# Side-chain swaps in a minibinder against a phosphoribosyltransferase

The target is a phosphoribosyltransferase from an Actinomycetota bacterium.

Target sequence: MIHRFKDRNEAGELLANHLKDRFDSKDTVVVAIPRGGLAVALPIAKELNAPVQVIVVRKLRAPEQPELAIGALSSGGFIYLNEHLIKSLHVSEDELAKIKEKESEELLRREKLLNAVGERLEVKEKNVLLVDDGIATGATIEVAIRALKAARPRSISIAVPIASLRSVERLHRYADHIFALQTPVSMEAIGDFYESFPQLSDEQALRLLEQGLERINVTYNS

Starting binder: MKKLPVLVEFDTKDKEEIEKRSEKIAKSFEPFFKKVYGLKNVKVEVEKDEDGFVFIDFEEVED

Predicted complex (target, then binder):
């Protein structure tokens, strides 16, 4: 029997209640993976009285095995390289340079869109709570964690409403804590655990980010 | 000034091999950061943590 969340907002509210009193808002930053992760992150950031930021991540894919990530570029200028994969897959310096340039162009395009509204990703010495609407394989979360680690946060924790058990077991190697309301043994798609799971537009994501920033201003000015 | 961090994961803990390969990576990133981020003069700093990750920091300097 699948227990389904009504939507991302309900899932975020339930997760926020689970996280209540676990984080000091002074040192905690809620970092959302767009676009769906923002909808989950807003109730959490409100409950924790913590700022919300967005991480955009571009995978550096292996040329002949594009399902494998040999690195990542993220908003904020954070970069991760998996040098042993680059070596073992025989990725040349010229190939890597071309991949970095191509992915940086797309990253900067997306970052420019988000920077019209949001603050730059800044996590040094913060307790990062990385939020998404679910984890199926964990591939995106893994590269996001490594990109964030480049910025030297104090800690990195993961909070999602739903994560496959296999992903949780694997991600413990990379995160200080993992918070998931449901951990099914297997899952085909994250959306199977939501009654309403619409694809969010860039406009909707920007509006959500604006809501998070308004709450931050009220918190610090009061 | 601006500090652009690169995190590298190696399959070895051999300090000499890490230093050699990190220097090669740093050289490859200098033109990338100049082209993509417009940095002029960069100072490169390499730091190894205890988990086998290597931080290569590119910092813009005035001379």
């Amino acid at each position: 029997m699948i227990h389904r969340f009504k939507d991302r907002n309900e899932a975020g509210e339930l997760l926020a209640n689970h996280l209540k009193d676990r984080f000091d808002s002074k040192d905690t930053v809620v970092v959302a993976i767009p676009r769906g992760g923002l909808a989950v992150a807003l109730p959490i950031a409100k409950e924790l009285n913590a700022p919300v930021q967005v991480i955009v991540v571009r995978k550096l894919r292996a040329p002949e095995q594009p399902e494998l990530a040999i690195g990542a570029l993220s908003s904020g200028g954070f970069i991760y390289l998996n040098e042993h994969l680059i070596k073992s897959l025989h990725v040349s310096e010229d190939e890597l340079a071309k991949i970095k340039e191509k992915e940086s162009e797309e990253l900067l395009r997306r970052e420019k869109l988000l920077n019209a509204v949001g603050e730059r990703l800044e996590v040094k010495e913060k307790n990062v709570l990385l939020v998404d609407d679910g984890i199926a394989t964990g591939a995106t979360i893994e590269v996001a964690i490594r990109a964030l680690k480049a910025a030297r946060p104090r800690s990195i924790s993961i909070a999602v409403p739903i994560a496959s058990l296999r992903s949780v077991e694997r991600l413990h190697r990379y995160a200080d804590h993992i918070f998931a309301l449901q951990t099914p043994v297997s899952m085909e798609a994250i959306g199977d655990f939501y009654e309403s799971f619409p694809q969010l537009s860039d406009e909707q994501a920007l509006r959500l980010l604006e809501q998070g920033l308004e709450r931050i201003n009220v918190t610090y000015n009061s | 000034m601006k500090k652009l961090p690169v995190l590298v994961e190696f399959d070895t803990k051999d300090k000499e091999e890490i230093e050699k390969r990190s220097e090669k990576i740093a050289k490859s990133f200098e033109p990338f950061f100049k082209k993509v981020y417009g940095l002029k003069n960069v100072k490169v700093e390499v730091e190894k943590d205890e988990d086998g990750f290597v931080f290569i920091d590119f910092e813009e300097v005035e001379d």

Every structure and outcome here reflects a computer model's view of the interface, and none comes from the lab.

## K35E

The swap K35E is predicted to destabilize the complex greatly. In the starting design, which is the baseline, K35 on the binder's helix rests against the target's E101 and forms a salt bridge with it. Glutamate reverses the charge, probably turning attraction into repulsion. The model cannot place this variant reliably, so its contacts are unknown. K35 stays.

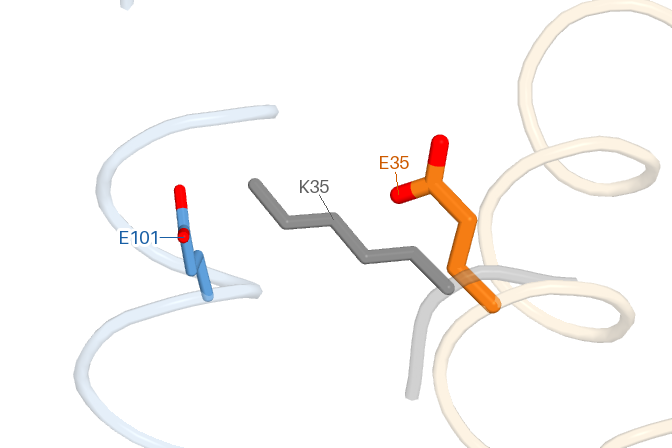
K35E beside target E101, with the old side chain in gray, the new one in orange and target residues in blue. In every panel, a dashed line is a polar contact in that particular model; a bond that most other predictions lack is treated as absent in the text.

## V36M

With V36M, the complex is predicted to be less stable. Binder V36, the next residue along the helix, makes a hydrophobic contact with the target's L108. Methionine is also nonpolar, but it is longer and more flexible, and it may fit poorly where a compact side chain sits. That remains a guess, since the variant's position on the target is uncertain. The baseline keeps valine.

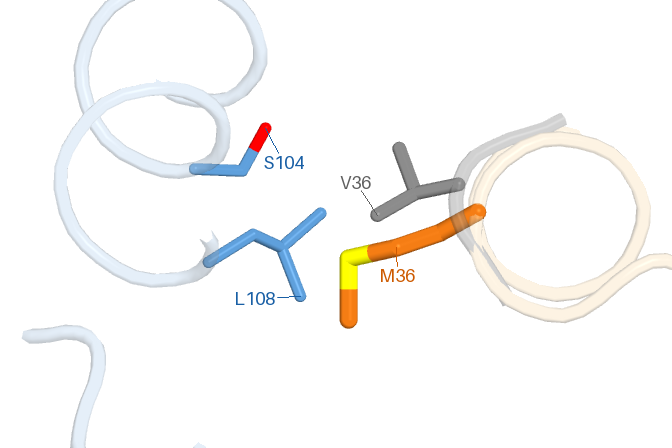
V36M with target S104 and L108.

## E17Q + F32Y + E47Q

Together, E17Q + F32Y + E47Q are predicted to destabilize the complex severely. In the baseline, binder E17 on the helix pairs with target K87, and binder E47 on the second strand pairs with target R152. Glutamine keeps roughly the shape of glutamate but lacks the charge for a salt bridge. Binder F32 lies against target K100 and S104, where tyrosine's extra hydroxyl would need room and a hydrogen-bond partner.

No dependable binding mode emerges, and any of the three swaps could be responsible. None is kept.

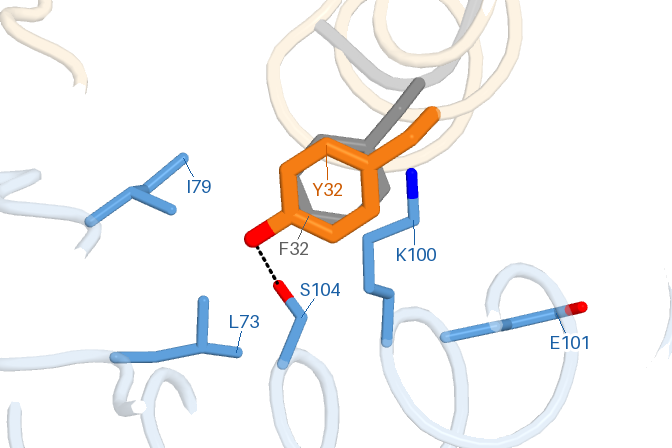
F32Y among target L73, I79, K100, E101 and S104.

## L7Q

A large predicted destabilization follows from L7Q. Binder L7 lies in the first strand, which pairs with a target strand through backbone hydrogen bonds, here to I79 and L81. Its side chain nestles against the target's Y80, R146, K149 and A150.

Arginine and lysine have charged tips, but their hydrocarbon stems make good neighbors for leucine. Glutamine would put a polar amide against that surface, a likely cost, although the model gives no trustworthy arrangement to inspect. L7 remains.

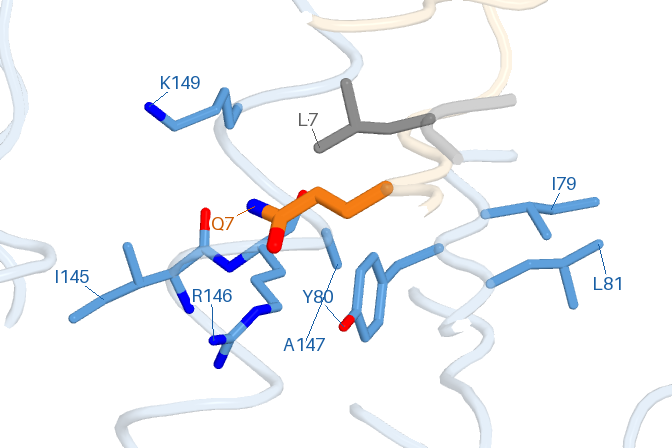
L7Q, with the variant overlaid on the earlier design's pose, near target I79, Y80, L81, I145, R146, A147 and K149.

## E9N + Y37D + D57Q

The combination E9N + Y37D + D57Q is predicted to leave the complex far less stable. Binder E9 continues the strand pairing, with backbone hydrogen bonds to target L81, E83 and H84. It also leans on and hydrogen-bonds to the target's Y80 and forms a salt bridge with R146. Asparagine is shorter and neutral, so it is unlikely to do all of that.

On the binder's third strand, D57Q removes a charge that pairs with target R152. On the helix, Y37D replaces a ring that grazes target G77 and L108 with a small acid. The variant cannot be positioned with confidence, and the effects cannot be separated. The baseline is still the starting design.

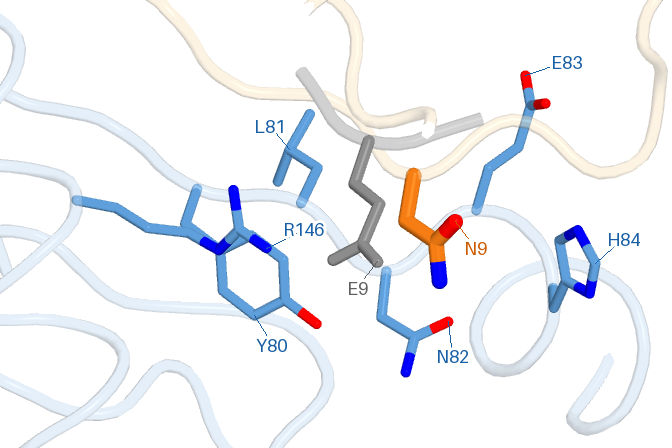
E9N with target Y80, L81, N82, E83, H84 and R146.

## P5Q + D11G + F29N

The model predicts that P5Q + D11G + F29N stabilize the complex greatly. In the binder's first strand, Q5 keeps proline's contact with target F78 and its backbone hydrogen bond to I79, but loses touch with A150. In the following loop, binder D11 rests on target H84, whereas G11 only brushes E83 and H84. On the helix, binder F29 lies against target I79, L81 and K100, whereas N29 hydrogen-bonds to K100.

Other binder residues adjust. L4 meets target G77, L7 shifts from K149 and A150 to F78, and V8 leaves L81.

These contacts do not readily explain so large a gain. Replacing proline frees a backbone NH, which may suit strand pairing, and glycine may relax the loop, but no single swap can be credited. All three enter the new baseline.

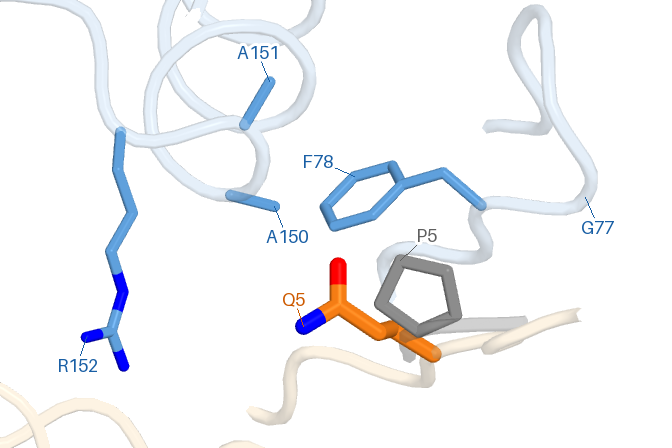
P5Q near target G77, F78, A150, A151 and R152.

## Q5V

Next, Q5V is predicted to stabilize the complex. Like glutamine, binder V5 touches target F78 and hydrogen-bonds to the backbone of I79. It adds a backbone hydrogen bond to G77 and restores the contact with A150. Binder L7 moves off F78 and back onto target K149 and A150, while binder K3 comes near the like-charged target K124.

Valine's branched side chain favors strands and suits a nonpolar patch. It plausibly combines the compact hydrophobic contact that proline offers with the free backbone NH that glutamine offers. V5 joins the baseline.

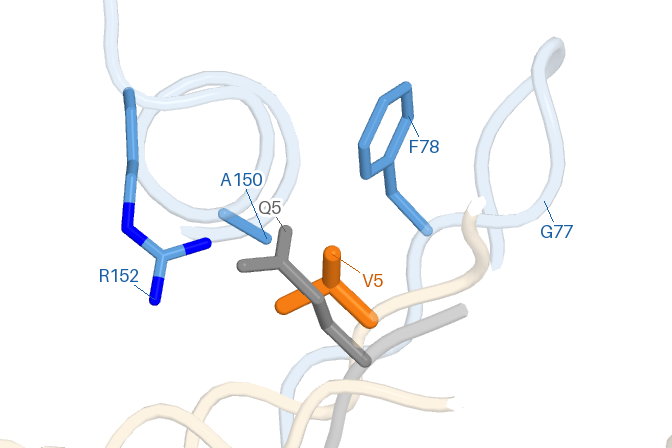
Q5V with target G77, F78, A150 and R152.

## G38K

G38K leaves predicted stability about the same. Position 38 is in the loop after the binder's helix, and neither glycine nor lysine keeps up a contact with the target. Binder L7 picks up a contact with target R146, without evident benefit. An added charge presumably does little when it has no partner, and the baseline retains G38.

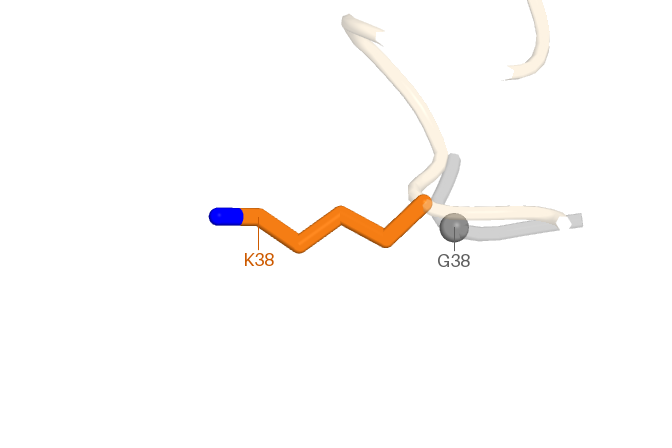
G38K, with no target residue close enough to be drawn.

## V5Q + G38K + E50D

Combining V5Q + G38K + E50D is predicted to destabilize the complex. Binder loop positions 38 and 50 have no lasting target contact before or after. Binder Q5 keeps the backbone hydrogen bonds to target G77 and I79 and the contact with A150, but loses F78. Binder L7 again trades target K149 and A150 for F78, also touching R146, and binder K3 moves away from target K124.

V5Q is the likeliest cause, since it undoes a favorable swap and G38K alone is neutral. The G77 hydrogen bond survives here, which suggests that valine's advantage lies more in side-chain fit, including how L7 sits. The baseline is unchanged.

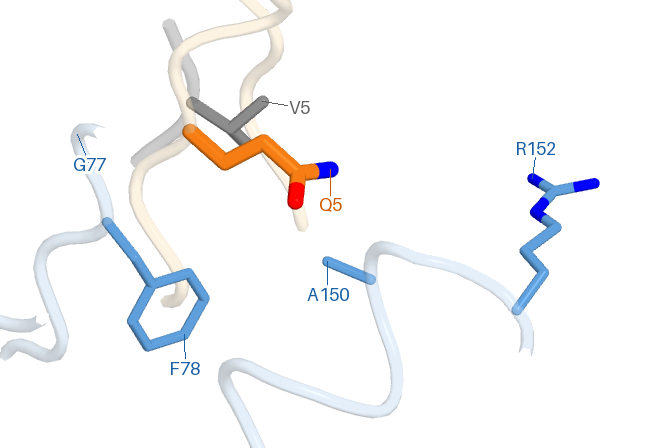
V5Q near target G77, F78, A150 and R152.

## D63N

For D63N, the model predicts essentially no change in stability. This is the binder's C-terminal residue, and it makes no sustained contact with the target as either the acid or the amide. Its charge seems unimportant to the interface, and the swap is not carried forward.

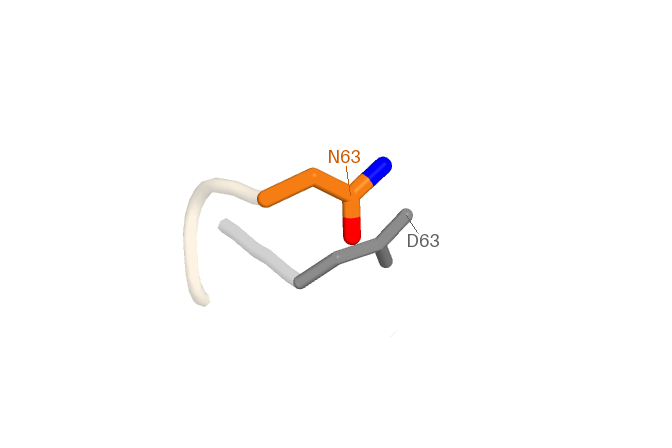
D63N, which has no target residue near enough to show.

## L7V

L7V is predicted to destabilize the complex sharply. Binder V7 keeps the backbone hydrogen bonds to target I79 and L81 but loses leucine's contacts with K149 and A150. A salt bridge between binder D49 and target K149 also disappears.

Valine is nonpolar and strand-friendly, yet apparently too short to reach the target helix that carries those residues. Taken with L7Q, this suggests that position 7 needs both length and hydrophobicity, and that strand pairing cannot make up for their absence. Leucine stays.

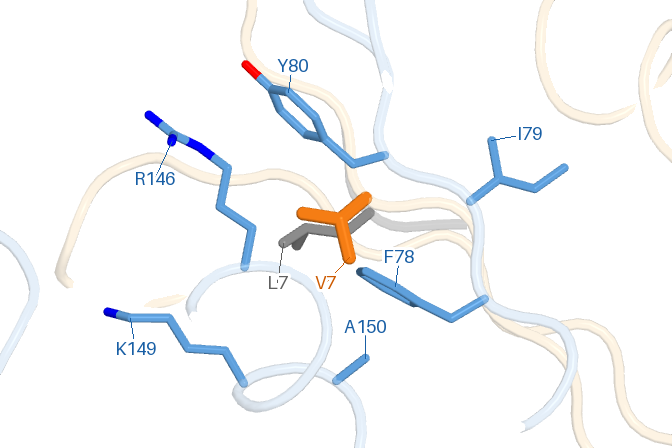
L7V among target F78, I79, Y80, R146, K149 and A150.

## K48Y

Predicted stability holds roughly steady with K48Y. Position 48 is on the binder's second strand, between E47 and D49, which both form salt bridges with the target. Neither lysine nor tyrosine engages the target here, probably because successive side chains in a strand point to opposite faces. The baseline keeps K48.

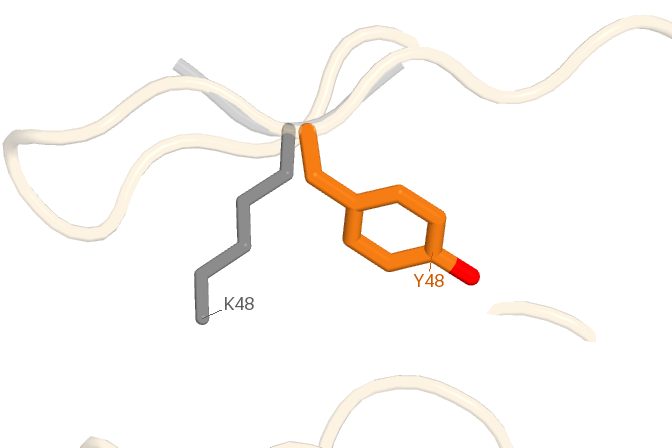
K48Y, with no target residue within drawing range.

## E50D

On its own, E50D is predicted neither to stabilize nor to destabilize the complex appreciably. It shortens an acidic side chain in a binder loop, and both versions lack a persistent target contact. With G38K and E50D each neutral alone, the case for V5Q as the cause of their joint loss grows stronger. E50 is retained.

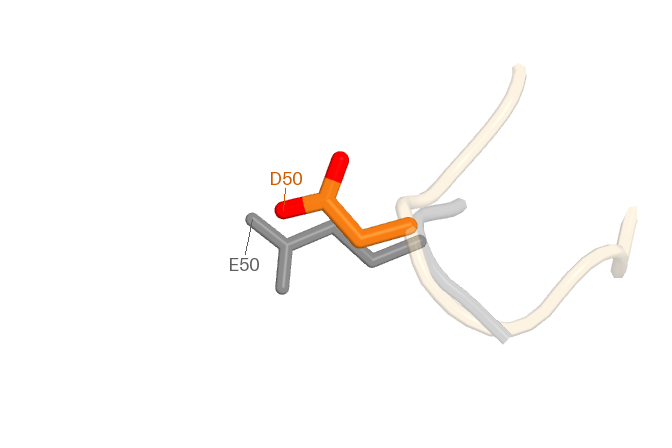
E50D, too far from the target for any of its residues to be drawn.

## I25L

The swap I25L makes little difference to predicted stability. On the binder's helix, isoleucine and leucine both only skim the target's L81 and E83. Binder L7 gains a contact with target R146, again with no clear effect. So light a contact seems to tolerate either of these similar side chains, and I25 stays.

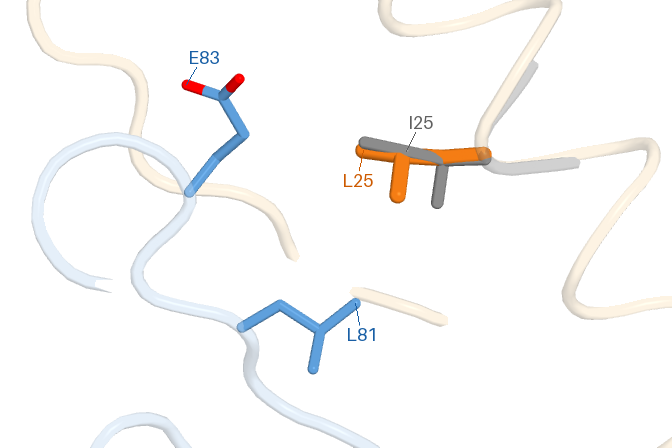
I25L beside target L81 and E83.

## V6A + F10I + N29L

V6A + F10I + N29L are predicted to destabilize the complex heavily. Binder V6 sits against target I79 and L81, while alanine only grazes I79. Binder F10 rests on target E83, while isoleucine makes just glancing contact with E83 and H84. Binder L29 reaches target I79 and L81 but gives up asparagine's hydrogen bond to K100.

Elsewhere, binder L7 gains contact with target R146, and binder E9 with N82 and H84. Binder R21 no longer lies against target K87, nor binder F32 against I79.

Thinner packing along the first strand and the lost hydrogen bond are both plausible causes. The designs with phenylalanine or leucine at position 29 trail those with asparagine, but that position never changes alone. None of these swaps is adopted.

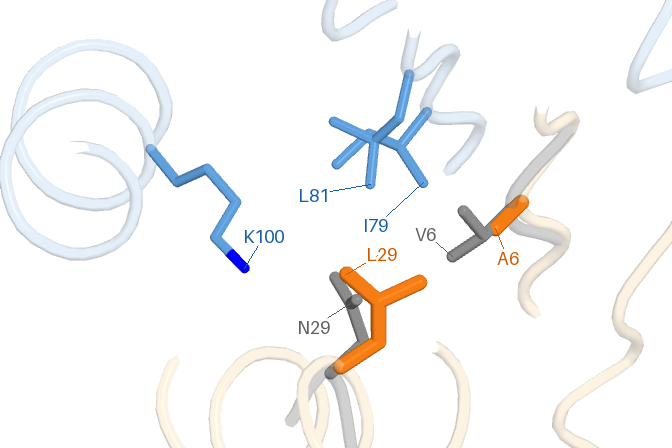
N29L and V6A with target I79, L81 and K100.

## The resulting design

The best design carries P5V + D11G + F29N relative to the start. Its interface is modelled with confidence, and the complex is predicted to be far more stable than the starting one.

Its sequence is: MKKLVVLVEFGTKDKEEIEKRSEKIAKSNEPFFKKVYGLKNVKVEVEKDEDGFVFIDFEEVED

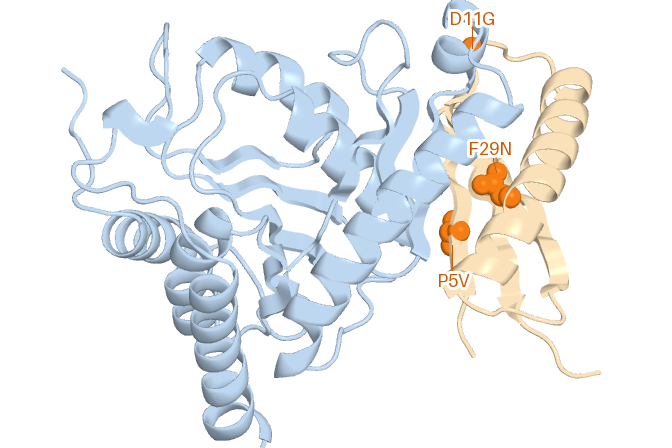
The whole final complex, with the target in pale blue, the binder in pale orange and the side chains that differ from the start as orange spheres.

## What this target wants from a binder

The predictions favor a binder strand that pairs, through positions 5, 7 and 9, with the target's backbone from G77 to E83. The clearest side-chain preferences are valine at binder position 5, against target F78 and A150, and leucine at position 7, long enough to reach target K149 and A150. On the binder's helix, they favor a compact V36 against target L108 and a positive K35 opposite target E101.

Other features are supported only by grouped swaps or modelled contacts. Binder V6 and F32 cover target I79, F10 rests on E83, and N29 hydrogen-bonds to K100, with G11 in the loop after the first strand. Binder acids meet target bases: E9 with R146, D49 with K149, and E47 and D57 with R152. Binder F53 and F55 lie over that same basic region.

The predictions argue against glutamine at position 5, a polar or shorter residue at 7, an acid at 35 and methionine at 36. They also suggest caution about neutralizing the paired acids or trimming the first strand's side chains. The swaps tried at binder positions 25, 38, 48, 50 and 63 offer no predicted gain.